# Editing a nanobody against a TNase-like protein

The target was the TNase-like domain-containing protein from Robiginitomaculum sp.

Target sequence: MAEVLRVVDGDTVAVRALIWPGHRVEVKVRLAGVNTPELFRPSCDQERALAHTAADFVQAHIGAEVELENVRFGKYAGRVVANIRTASGESLGDLLLSAGLAHKQNDRSGWCALVN

Starting nanobody, numbered sequentially like the target: QVQLVESGGGLAKPGGSLRLSCVATGTVYYITIMGWYRQAPGKDRELVAEINDDGETDYADSVKGRFTISRDDAKNAVYLQMSDLKSEDTAVYYCNIHGWELRGGRWRLAEYWGQGTRVTVSS

Predicted complex (target, then binder):
Amino acid sequence: MAEVLRVVDGDTVAVRALIWPGHRVEVKVRLAGVNTPELFRPSCDQERALAHTAADFVQAHIGAEVELENVRFGKYAGRVVANIRTASGESLGDLLLSAGLAHKQNDRSGWCALVN
Amino acid sequence: QVQLVESGGGLAKPGGSLRLSCVATGTVYYITIMGWYRQAPGKDRELVAEINDDGETDYADSVKGRFTISRDDAKNAVYLQMSDLKSEDTAVYYCNIHGWELRGGRWRLAEYWGQGTRVTVSS
Repeated sequence: MAEVLRVVDGDTVAVRALIWPGHRVEVKVRLAGVNTPELFRPSCDQERALAHTAADFVQAHIGAEVELENVRFGKYAGRVVANIRTASGESLGDLLLSAGLAHKQNDRSGWCALVN
Repeated sequence: QVQLVESGGGLAKPGGSLRLSCVATGTVYYITIMGWYRQAPGKDRELVAEINDDGETDYADSVKGRFTISRDDAKNAVYLQMSDLKSEDTAVYYCNIHGWELRGGRWRLAEYWGQGTRVTVSS
């Protein structure tokens, strides 16, 4: 179990976890396998608005403690990629997908109504 | 209530420099994105620069190489160093911050805008 410290955005959460035996460290967890609307570098105002909605959704559903699964270290120290399971046993990625607030990582659908 | 206090605008000559500052005051828990937008008369507001909590930056093409954004999380401040100013940079510059606040026992990610600071570049 990892303690949730703060929600960064819809696909990134800061946690305190036992990464090292006997040591708890703060790491940012990027949610594996999904993409949410971007708060940073959004393609349009609609994407930014949806990014706020996704962040609020995660904050409302993630709870105080989570289980990290399939942890992989990221490109930078202090960052990992993982699945996140809530204390009630729900996959956070699946919750976001079901709410329409994420796409699967290989889905190229955007978040903006494009005018060609 | 969160307030954004902007400073550093004013009049500059072409090729000159200005440094904009913005400080968030009030009860914000964690700031995820800080940035600067600008609006020239008769034009839509446009992104100038933004910076996330990891220090990654994004710039409008029109300002790359001339403007530098930075943030100081200890002061809840964001800065825009503007160099090689051009008449096209004349606009009202707005500070923009995204951060978590606790209101009525609920966390919400909120967006805050400054009042704007005017930058005028003319000979």

Every structure and binding effect described here was a computer prediction rather than a measurement.

## I33V + H98M

We begin with two nanobody residues: I33 in CDR1, which rested on the target's L39 and F40, and H98 in CDR3, which lay against target L39, R48 and H52 and hydrogen-bonded to H52. Changing them to valine and methionine was predicted to be harmful, so the starting design remained the parent sequence, the best so far and the basis for the next step.

V33 kept both contacts. M98 lost R48 and the hydrogen bond, although binder N96 gained a bond to R48. The missing polar ring was a plausible cause, but the edits were not tested separately.

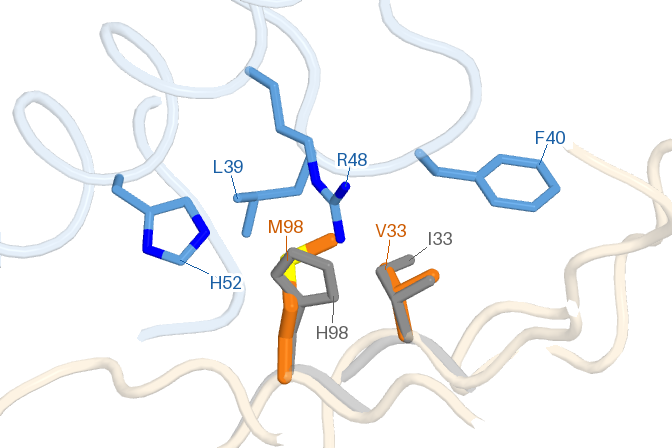
H98M and I33V beside target L39, F40, R48 and H52, with old side chains gray, new ones orange and target residues blue. These views use one predicted model apiece and draw its polar contacts as dashes; the discussion ignores those that don't recur across predictions.

## Y30F + I33V

This step paired the same valine, at the target's L39 and F40, with removal of the hydroxyl from CDR1's Y30, which leaned on target R6. The pair was predicted to be helpful and entered the parent sequence.

F30 touched target V8 as well as R6, while V33 kept its neighbors. A less polar ring may have suited the nonpolar V8, though either edit could have contributed.

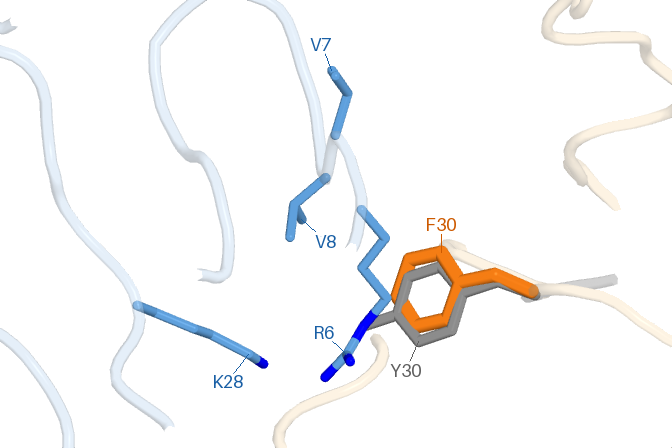
Y30F with target R6, V7, V8 and K28.

## L109R + E111L

In CDR3, L109 sat against target H52, and its backbone hydrogen-bonded to H52 and D56. Binder E111 only grazed target R48 and H52. These edits were predicted to be very harmful and were dropped.

The nanobody could no longer be placed reliably, leaving no new contacts to read. Perhaps a long, charged arginine fitted poorly where the loop met the target's helix.

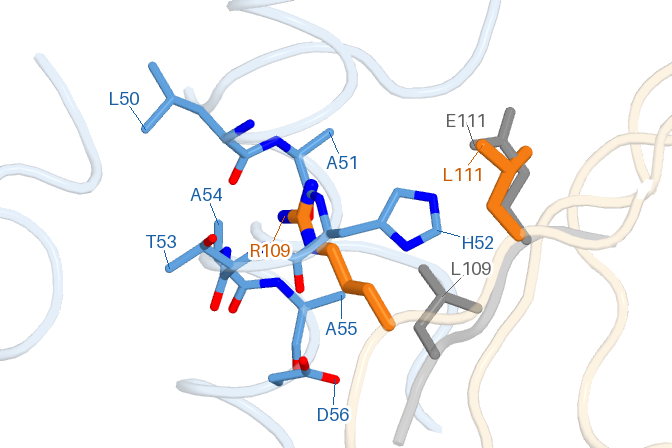
L109R and E111L overlaid on the earlier design's pose, beside target L50 through D56.

## V33Y + L109H

Next, rings replaced two aliphatic binder side chains: V33, against target L39 and F40, and L109, against target H52. The predicted effect was strongly harmful, and the parent sequence stood.

No dependable binding arrangement emerged. Tyrosine may have crowded a site that accepted valine and isoleucine, or histidine may have been too polar a substitute for leucine.

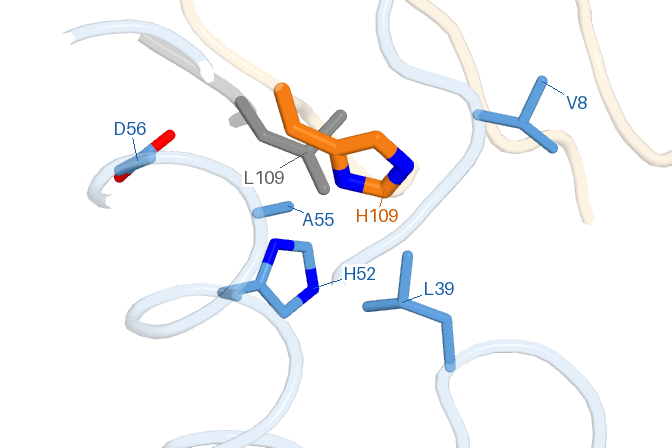
L109H with target V8, L39, H52, A55 and D56.

## N52V + H98F

N52 in CDR2 touched target F40, while binder H98 met target L39, R48 and H52. Making both nonpolar was predicted to be very harmful, and neither edit was kept.

The modelled complex was too uncertain to inspect. Phenylalanine, like methionine earlier, could not reproduce histidine's hydrogen bond to H52, which offered one explanation, though N52V may have shared the blame.

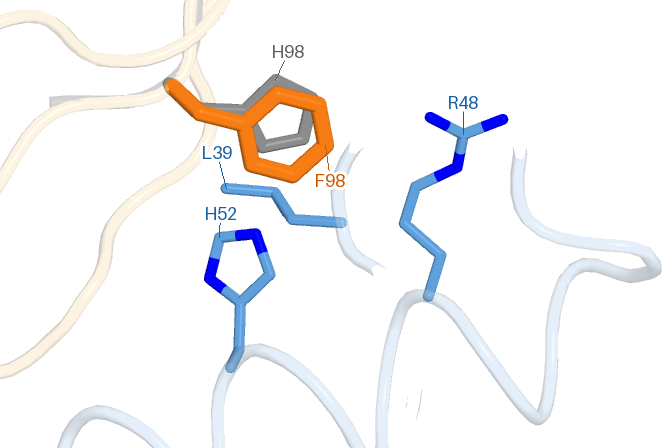
H98F superimposed on the earlier design's pose, near target L39, R48 and H52.

## V28I + Y29F

Neither V28 nor Y29, both in CDR1, had a lasting contact with the target. Their replacement was predicted to be harmless but brought no gain, so the parent sequence was unchanged.

I28 and F29 also stayed out of the interface, which probably explained why they mattered so little.

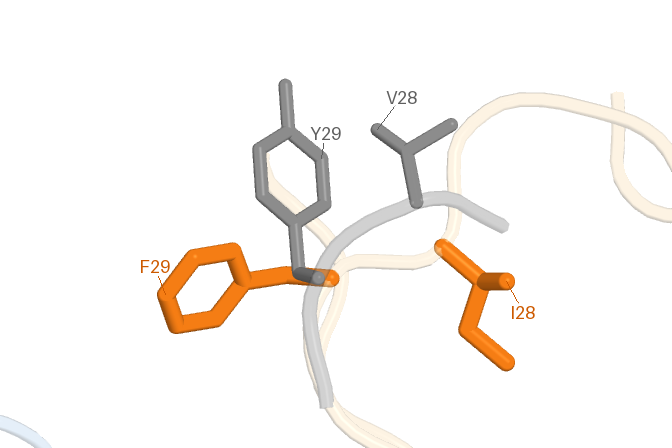
V28I and Y29F, with the old binder laid onto the new pose and no target residue near enough to draw.

## W107P

Here a single edit put proline in place of a CDR3 tryptophan that rested on target Q59. It was predicted to be helpful and was carried forward.

The much smaller P107 still reached Q59, and binder W100 gained a hydrogen bond to the backbone of target V8. Because proline restricts the backbone, it may have favored a loop shape that positioned W100 better.

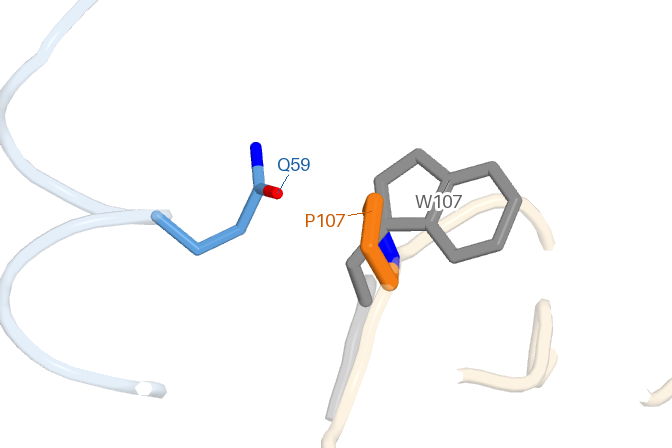
W107P beside target Q59.

## F30R + D53E

Binder F30 lay across target R6 and V8, and D53 in CDR2 formed a salt bridge with target K28. Together, the edits were predicted to be severely harmful and were set aside.

R30 hydrogen-bonded to the backbone of target V7 but brought its positive charge close to R6. E53 lost the salt bridge and merely brushed V8. Binder E111 gained a bridge to target R48, yet binder T32 lost its contact with V8, W100 its bond to V8, and L109 its contact with target L39. Charge repulsion and a misplaced acid probably both counted.

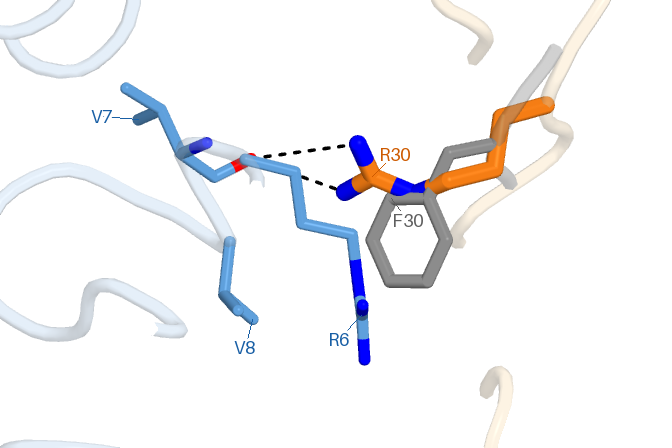
F30R with target R6, V7 and V8.

## G55R

G55 in CDR2 made no consistent contact with the target. An arginine there was predicted to be harmless, with no clear benefit, and the parent sequence kept its glycine.

R55 found no steady partner either, suggesting room for a large side chain outside the interface. Binder L109 lost touch with target L39 at no evident cost.

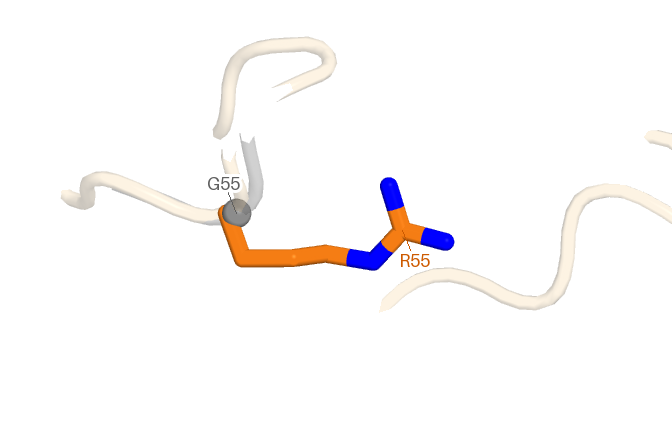
G55R, with no target residue close enough to show.

## T32P + G55R

The same arginine then came with an edit to T32, a CDR1 residue touching target V8. This combination was predicted to be helpful, and both edits joined the parent sequence.

P32 spanned target V8 and L39, and binder E50 gained a salt bridge to target R48. R55 still had no partner and had made no difference alone, so the proline was the likely source of the gain. Its nonpolar ring may have fitted this patch while steadying CDR1.

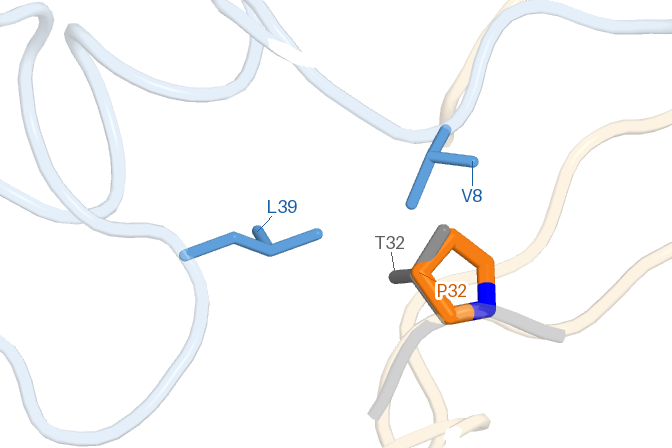
T32P with target V8 and L39.

## N52L + L109E

Binder N52 met target F40, and binder L109 nestled against target L39 and H52, its backbone bonded to H52 and D56. Leucine and glutamate at these respective sites were predicted to be very harmful and were discarded.

Without a trustworthy placement, contacts could not explain the result. One possibility was repulsion between the new glutamate and the target's acidic D56.

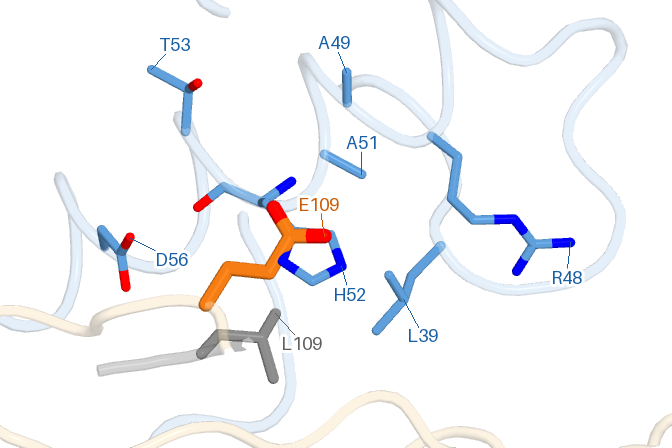
L109E laid onto the earlier design's pose, with target residues including L39, R48, H52 and D56.

## P32I

This step exchanged the binder's proline at target V8 and L39 for another nonpolar residue. Isoleucine was predicted to be harmful, so proline stayed.

I32 touched the same two residues, although binder L109 slipped off L39. Reaching the patch was apparently not enough, and proline's compact shape or constrained backbone probably mattered too.

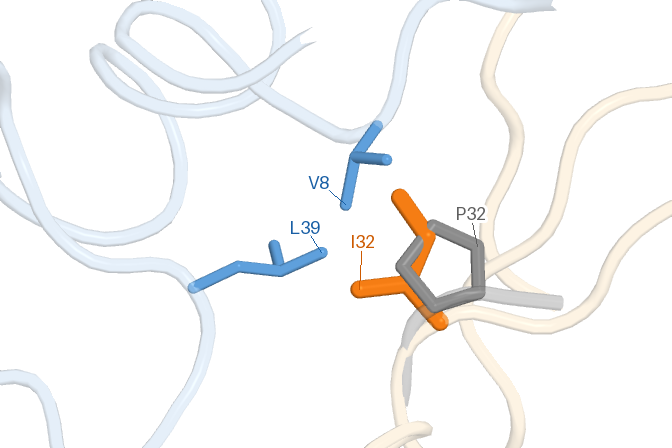
P32I beside target V8 and L39.

## D54P + R108Y

D54 in CDR2 made salt bridges to target K28 and R79, whereas R108 in CDR3 only skimmed target D56. Editing both was predicted to be highly harmful, and the parent sequence was retained.

P54 had no stable contact, and Y108 remained as marginal as the arginine had been. The lost salt bridges were the likeliest cause, though proline could also have distorted CDR2, and R108Y was not tested alone.

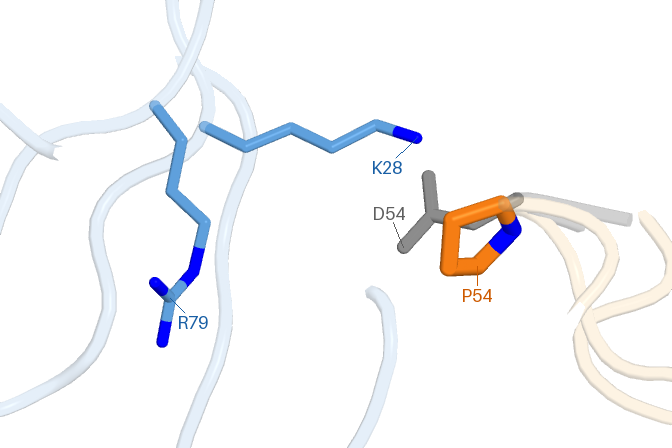
D54P with target K28 and R79.

## F30E + E56Q

An acid replaced binder F30, on target R6 and V8, while E56 in CDR2, on target F40, lost its charge. The result was predicted to be harmful, and neither edit went forward.

E30 kept both contacts and added a salt bridge to R6, and Q56 still touched F40. Binder D53 gained a bridge to target R79 as binder D54 lost its bridge to target K28. The new charge pairs may not have repaid the loss of an aromatic surface beside V8, although E56Q could also have carried a cost.

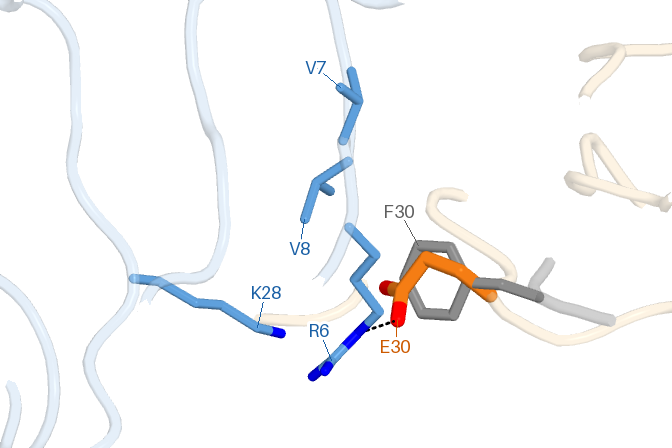
F30E with target R6, V7, V8 and K28.

## F30I + L109R

Isoleucine now replaced the binder's ring at target R6 and V8, and arginine its leucine at target L39 and H52. This pairing was predicted to be very harmful and was rejected.

The model settled on no reliable complex. Both variants containing R109 had behaved this way, which cast suspicion on the arginine without clearing I30.

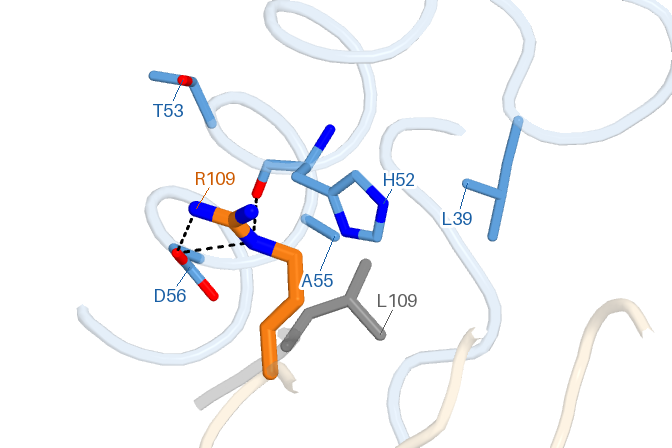
L109R with target L39, H52, T53, A55 and D56.

## E50M + L109S

E50 in CDR2 touched target F40, hydrogen-bonded to the backbone of R41 and formed a salt bridge with R48. Binder L109 lay on target L39 and H52. The two edits were predicted to be harmful and were not adopted.

M50 rested on F40 and R41 without the polar links. S109 hydrogen-bonded to H52 and kept the backbone bond to target D56, but lost L39. Binder E111 gained a bridge to R48, while binder H98 lost its bond to R48 and binder E56 its contact with F40. Small serine may have been easier to accommodate than the earlier replacements at 109, but losses at either site could explain the decline.

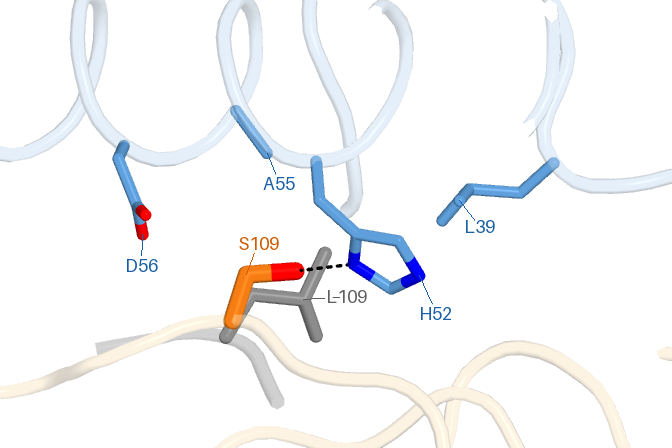
L109S with target L39, H52, A55 and D56.

## Y30F + T32P + I33V + G55R + W107P

The best design carried these five edits and was predicted to bind far better than the starting nanobody, with a confidently modelled interface.

Final sequence: QVQLVESGGGLAKPGGSLRLSCVATGTVYFIPVMGWYRQAPGKDRELVAEINDDRETDYADSVKGRFTISRDDAKNAVYLQMSDLKSEDTAVYYCNIHGWELRGGRPRLAEYWGQGTRVTVSS

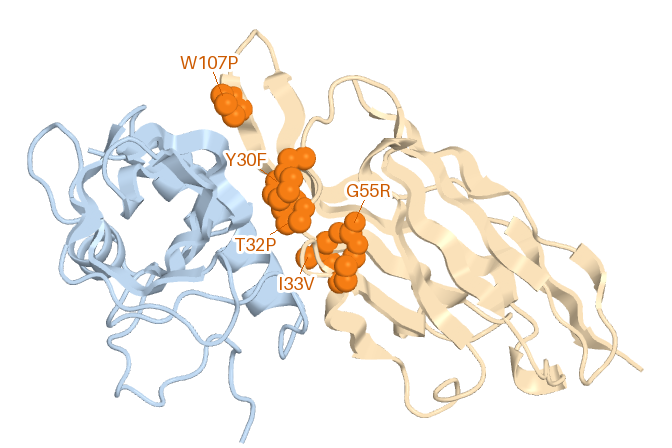
The whole final complex, with the target pale blue, the binder pale orange and side chains that differ from the start as orange spheres.

So what did this target want from a binder? In CDR1, the predictions favored nonpolar side chains of particular shapes: phenylalanine at 30 against target R6 and V8, proline at 32 across V8 and L39, and a compact branched residue such as valine at 33 on L39 and F40.

In CDR2, they favored acids facing the target's basic residues, with binder E50 at R48, D53 at K28, and D54 at K28 and R79. Binder N52, E56 and D58 surrounded target F40, and framework Y37 hydrogen-bonded to R48.

In CDR3, they favored a hydrogen-bonding histidine at 98, proline at 107, and leucine at 109 with its backbone bonded to target H52 and D56. Binder W100, never edited, linked the backbone of target V7 and V8 to the helix at A55 and Q59.

Binder positions 28, 29 and 55 tolerated the edits tried. The predictions argued against charge at 30, a bulky ring at 33, nonpolar replacements at 50, 52 or 98, disturbing the aspartates at 53 and 54, and charged or large polar residues at 109. Because those warnings came from paired edits, each was less certain than the preferences for proline at 32 and 107, which single edits supported.